# A nanobody against an alphaproteobacterial acyl-CoA thioesterase

Target acyl-CoA thioesterase: MKHTGVMTFTVGWGDCSPSGAVFYPNYFRWFDAAMWNFFDQADWPLRAMEAEHGNVGLPLIETHVNFKRPCRLHDLLRLETSITAFARKTLDMSHTLFNGDKIAIEASDIRFWGVKHPDGSGRLKAALIPEKVVTYFSV

Starting nanobody, numbered sequentially along its chain: EVQLVESGGGLVQPGGSLRLSCAASGGTSSSYFSGWFRQAPGKEREFVAAIDTEYGSKAYADSVKGRFTISADNSKNTAYLQMNSLKPEDTAVYYCAKADDDGFTDWGQGTLVTVSS

Predicted complex (target, then binder):
Amino acid sequence: MKHTGVMTFTVGWGDCSPSGAVFYPNYFRWFDAAMWNFFDQADWPLRAMEAEHGNVGLPLIETHVNFKRPCRLHDLLRLETSITAFARKTLDMSHTLFNGDKIAIEASDIRFWGVKHPDGSGRLKAALIPEKVVTYFSV
Amino acid sequence: EVQLVESGGGLVQPGGSLRLSCAASGGTSSSYFSGWFRQAPGKEREFVAAIDTEYGSKAYADSVKGRFTISADNSKNTAYLQMNSLKPEDTAVYYCAKADDDGFTDWGQGTLVTVSS
């Protein structure tokens, strides 16, 4: 895959547990933000795809995480995100979180292509990923 | 205020299985995650698995990928960790925790898992 999203940020107190270490659920919130940012930086924002393709998000099914080093208050982090694979209704994304020059976390997400459920409930269902979307991110 | 009680720990041979339970009582919160951590002797506490109890999305440490499965029963306020294909390096005290927007504020007392011949 040719596109890579990048987010750079500094760990603040709102990101940490009382010990000063990053509160573990915030890593997953950062992965979700990085997913949205990836599409923005690839010049095809997900929020723009609703009219053409009906997409309303990429809900997380599962992530696998390798925590190599802790992150703490005031650390400067760089989160790199890319699509690694497409299936029919799902895609895989990788996240690499750098703390300085060292890798702190590696993660692999499985996410589904979400559209509004036709029952009007506000629930999402998995739908086929449009071929044009797959082609756009495969080059 | 929220009390977490782990159960299911014990001694098991390599390759064996155990199922840990974490029952929560005594409070309410907007907690979105139930999680499991472990601490081996002489080592720091490490993440094992977590589940988003609202949406069901799951996170696992790479060291347990394919061997452990986290689940939750929201009607019982209980999270489960099914541990299969256990290895000696899985030996640790296992702690459950619940997290909300303010962090992991509730921890259990821990349950010992020993994987040995």

Nothing here was measured: all structures and binding effects are computational predictions.

## The helix around Phe28 and the strand around Thr63

The mutant combining F33N, A59G and D101E showed a predicted loss in affinity. The binder's Phe33 had packed against target Pro25 and Phe28, its Ala59 against Phe28, and its Asp101 had formed a salt bridge with Arg29. The mutant could not be placed reliably; reduced nonpolar surface was one possible cause.

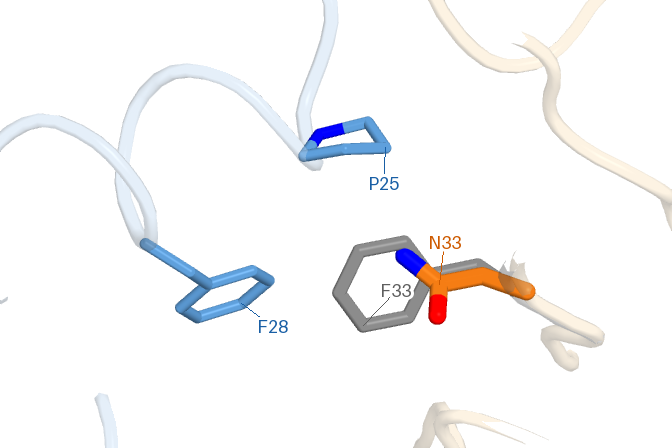
F33N overlaid on the earlier pose near Pro25 and Phe28, with the old side chain gray, the new one orange and target residues blue. Each close-up shows one of several predicted models, with close polar atoms joined by dashes; some don't hold up in repeat predictions, and the text doesn't count them.

K58I with D100N was likely detrimental to binding, relative to the best design so far. Binder Lys58 had made a backbone-to-backbone hydrogen bond with target Thr63, while Asp100 only grazed target Phe23. With the new pose uncertain, these contacts did not explain the loss.

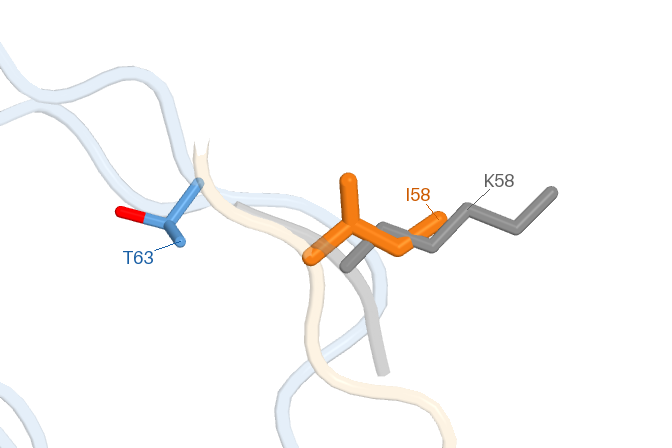
K58I beside target Thr63.

Bearing S57V, the binder was predicted to bind less strongly. Its CDR2 residue Ser57 had rested on target Leu60. No dependable pose emerged, but branched valine may have been too bulky there.

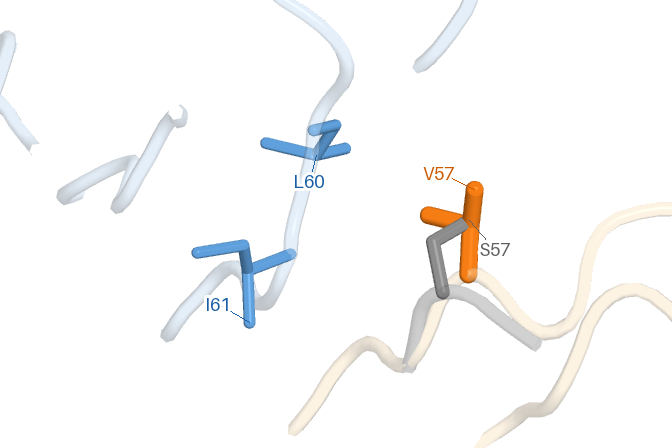
S57V beside target Leu60 and Ile61.

## The surface from Phe23 to Phe28

Against the best design so far, T105E likely won on binding by a wide margin, and it was carried forward. In CDR3, Thr105 had lacked any lasting target contact, whereas Glu105 packed on target Phe23. The longer side chain presumably brought its methylene groups within reach of the ring.

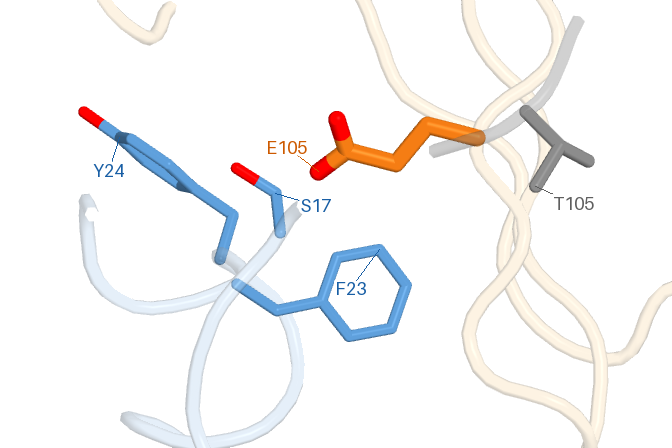
T105E near target Ser17, Phe23 and Tyr24.

The modelled interface with F33W was about as good as that of the best design so far, so the edit was not kept. In CDR1, Phe33 had touched target Pro25 and Phe28; Trp33 touched Tyr24 and Pro25. The larger ring apparently traded one aromatic partner for another.

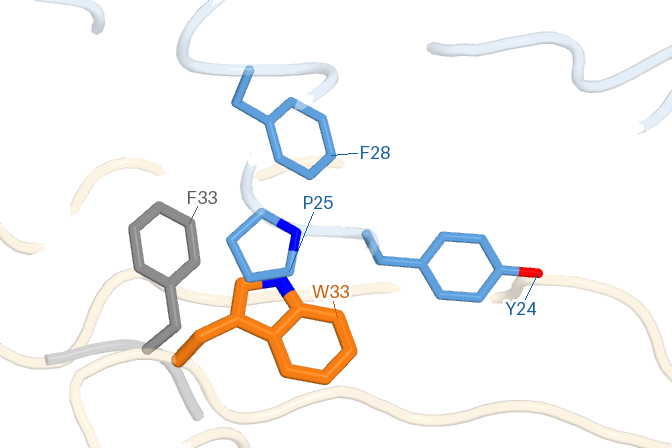
F33W near target Tyr24, Pro25 and Phe28.

The predicted effect of A59V with A99P was strongly detrimental. These binder alanines had packed on target Phe28 and Phe23, respectively, and the mutant had no trustworthy pose. Valine may have crowded its site, or proline may have distorted CDR3.

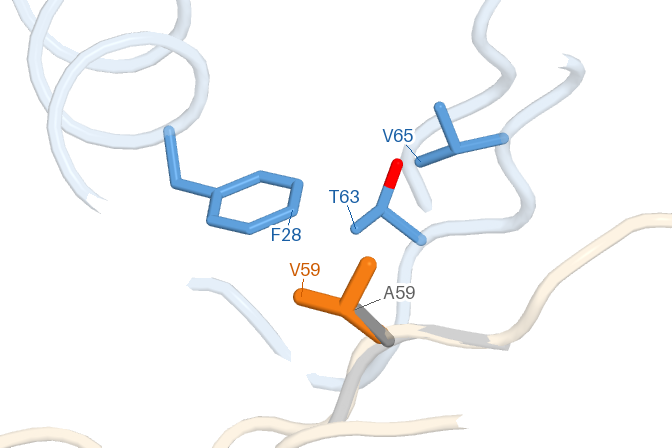
A59V near target Phe28, Thr63 and Val65.

## CDR3 and the neighboring loops

The mutant combining F33W, K58R and G103Q showed a large predicted loss in affinity. Previously, binder Phe33 had packed on target Pro25 and Phe28, Lys58 had paired with the backbone of target Ile61 and Thr63, and Gly103 had brushed Phe23. The placement became uncertain, and no single edit could be blamed.

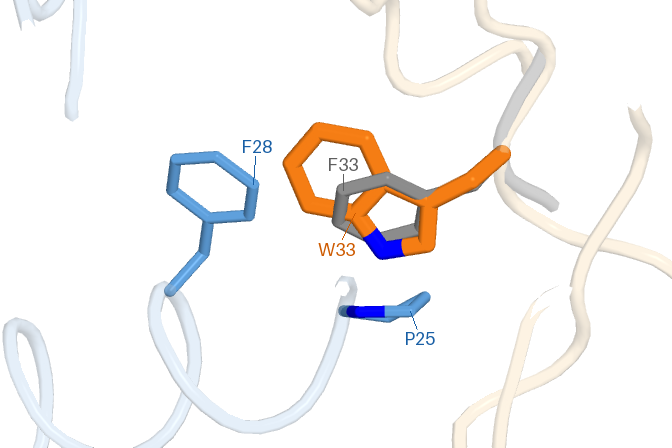
F33W overlaid on the earlier pose near target Pro25 and Phe28.

Y32S, K58L and G103P together were likely very detrimental to binding. They removed the binder's Tyr32 side chain, which had hydrogen-bonded to target Arg29, altered a strand-pairing residue and restricted the CDR3 backbone. Any of these could have contributed, and no reliable pose was found.

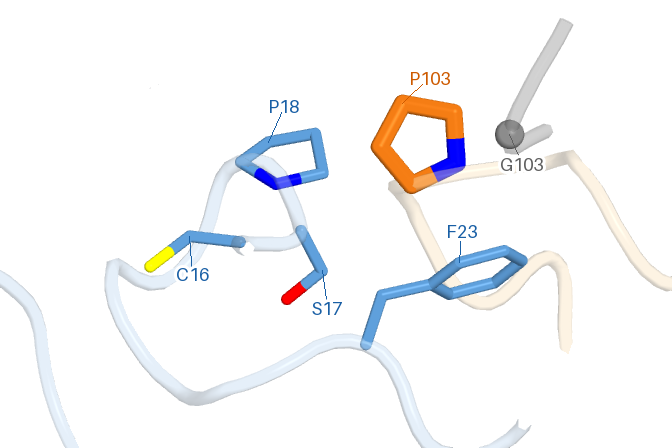
G103P overlaid on the earlier pose near target Cys16, Ser17, Pro18 and Phe23.

Bearing F33W and G103Q, the binder was predicted to bind far less strongly. Again the contacts of binder positions 33 and 103 gave way to an uncertain pose, so the earlier loss had not required K58R. Since F33W alone was neutral, G103Q or the pairing seemed unsuitable in this background.

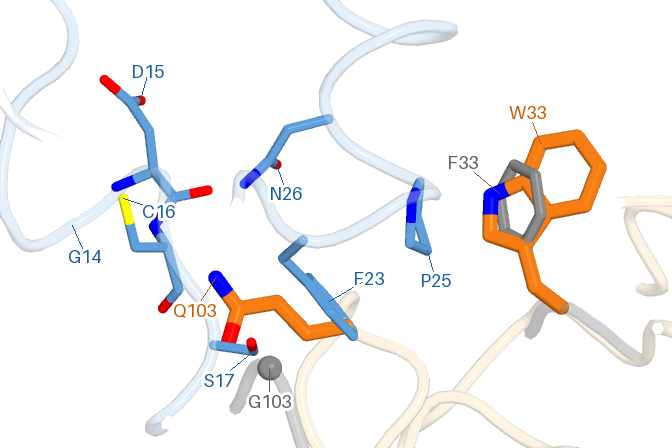
F33W and G103Q overlaid on the earlier pose near target Gly14, Cys16, Phe23, Pro25 and Asn26.

Against the best design so far, K58R, G103Q and F104H together likely won on binding, and all were carried forward. Binder Arg58 retained the backbone pairing with target Ile61 and Thr63. Where Gly103 had only brushed target Phe23, Gln103 packed on it and hydrogen-bonded to Asn26 and the backbone of Gly14 and Cys16, a natural role for an amide.

Binder Phe104 had grazed Phe23, His104 made no stable contact, and the Tyr32 bond to target Arg29 disappeared. Given the earlier losses with G103Q, glutamine's value probably depended on its neighbors, although no edit was isolated.

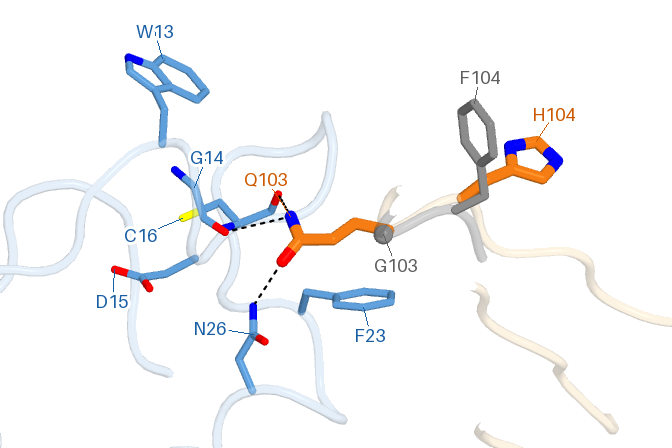
G103Q and F104H near target Gly14, Cys16, Phe23 and Asn26.

## CDR2 and the region around Leu60

The modelled interface with G56V, A59H and E105Q was much worse than that of the best design so far. Binder Gly56 had lightly touched target Ile61, Ala59 had packed on Phe28, and Glu105 on Phe23. The mutant's pose was unresolved; crowding in CDR2 or loss of the charge at 105 might have been responsible.

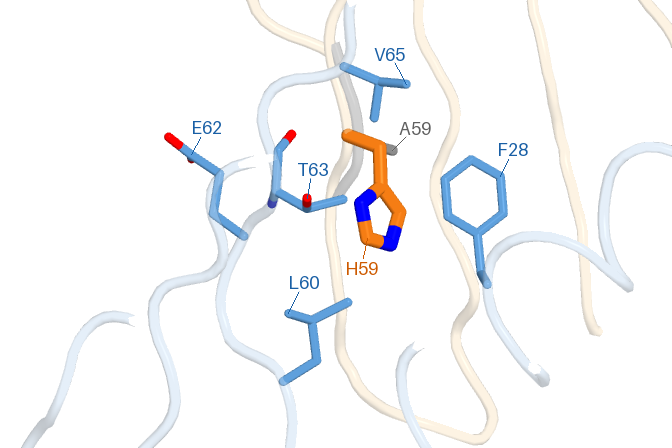
A59H overlaid on the earlier pose near target Phe28, Leu60, Thr63 and Val65.

The predicted effect of S57A was roughly neutral, and the binder kept Ser57. Alanine packed on target Leu60 just as serine had. Together with the valine result, this suggested that small size mattered more than the hydroxyl.

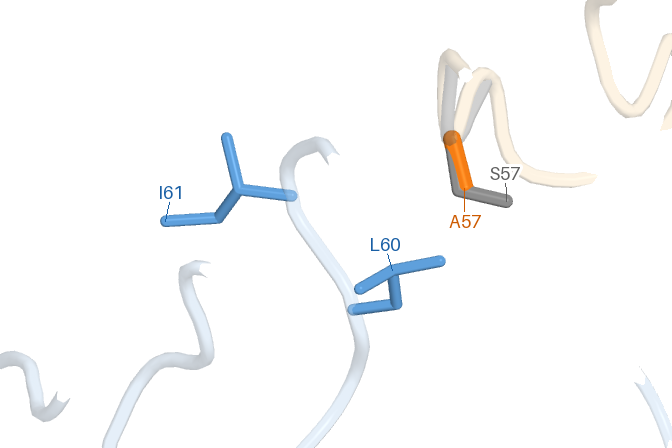
S57A beside target Leu60 and Ile61.

The Y55E mutant showed a large predicted loss in affinity. Neither tyrosine nor glutamate at this binder position held a steady target contact. Elsewhere, binder Gln103 lost its bond to target Cys16, while Tyr32 and Asp101 engaged target Arg29 and Phe47 gained packing on Val65. These mixed changes did not explain the drop.

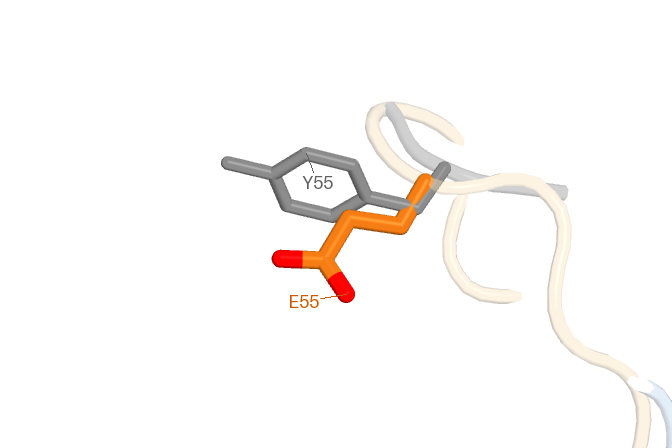
Y55E, with no target residue close enough to be drawn.

S57P with Q103G was likely very detrimental to binding. Binder Pro57 still packed on target Leu60, but Gly103 lost glutamine's hydrogen bonds and merely skimmed Ser17, Pro18 and Phe23. Renewed contact between binder Tyr32 and target Arg29 did not compensate. Losing the amide was a plausible cause, though proline may also have hurt.

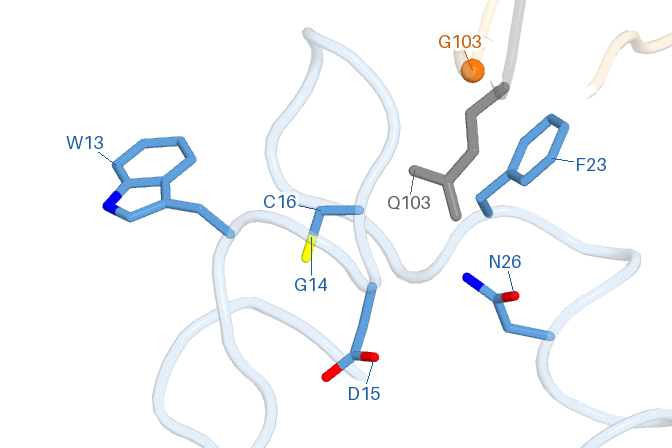
Q103G near target Gly14, Cys16, Phe23 and Asn26.

Bearing F33W and D52N, the binder was predicted to bind more strongly, and both edits were kept. In this background Phe33 had touched only target Pro25, whereas Trp33 spanned Tyr24, Pro25 and Phe28. Binder position 52 had no steady contact before or after, but Ser57 gained a hydrogen bond to the backbone of target Leu60, and Ala99 reached Tyr24. Broader packing may have helped, yet F33W had earlier been neutral or part of losing mutants, so it could not take sole credit.

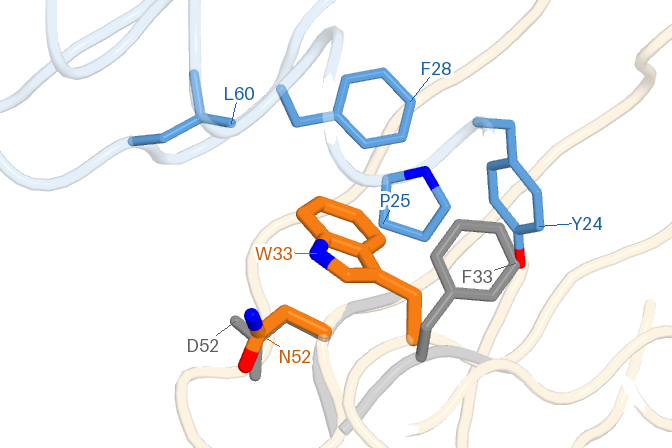
F33W and D52N with target Tyr24, Pro25, Phe28 and Leu60.

## What this target wants

The best design overall carried F33W, D52N, K58R, G103Q, F104H and T105E. It was predicted to bind far better than the starting nanobody, with a confidently modelled interface.

Final sequence: EVQLVESGGGLVQPGGSLRLSCAASGGTSSSYWSGWFRQAPGKEREFVAAINTEYGSRAYADSVKGRFTISADNSKNTAYLQMNSLKPEDTAVYYCAKADDDQHEDWGQGTLVTVSS

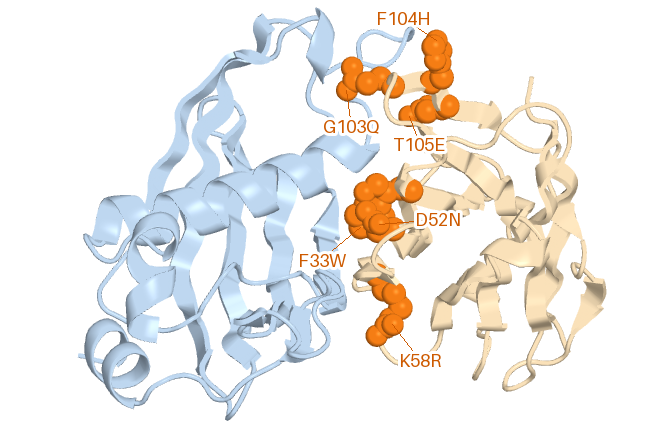
The final complex, with the target pale blue, the binder pale orange and side chains that differ from the start as orange spheres.

The predictions favored nonpolar cover over target Phe23, Tyr24, Pro25 and Phe28, supplied by aromatics at binder positions 33, 37 and 47 and alanines at 59 and 99. They also favored backbone pairing of binder Arg58, Tyr60 and Asp62 with the target strand from Ile61 to Val65; in the final model, Arg58 added a salt bridge to target Glu62.

In CDR3, the clearest single-edit gain came from Glu105 against target Phe23. Gln103, bonding to target Gly14 and Asn26, was favored only in designs that also had His104.

The predictions argued for serine or alanine at binder position 57, and against valine there or glutamate in place of Tyr55. Prolines at 57, 99 or 103 and replacements of Ala59 appeared only in losing combinations, which made them suspect without showing that each was harmful alone.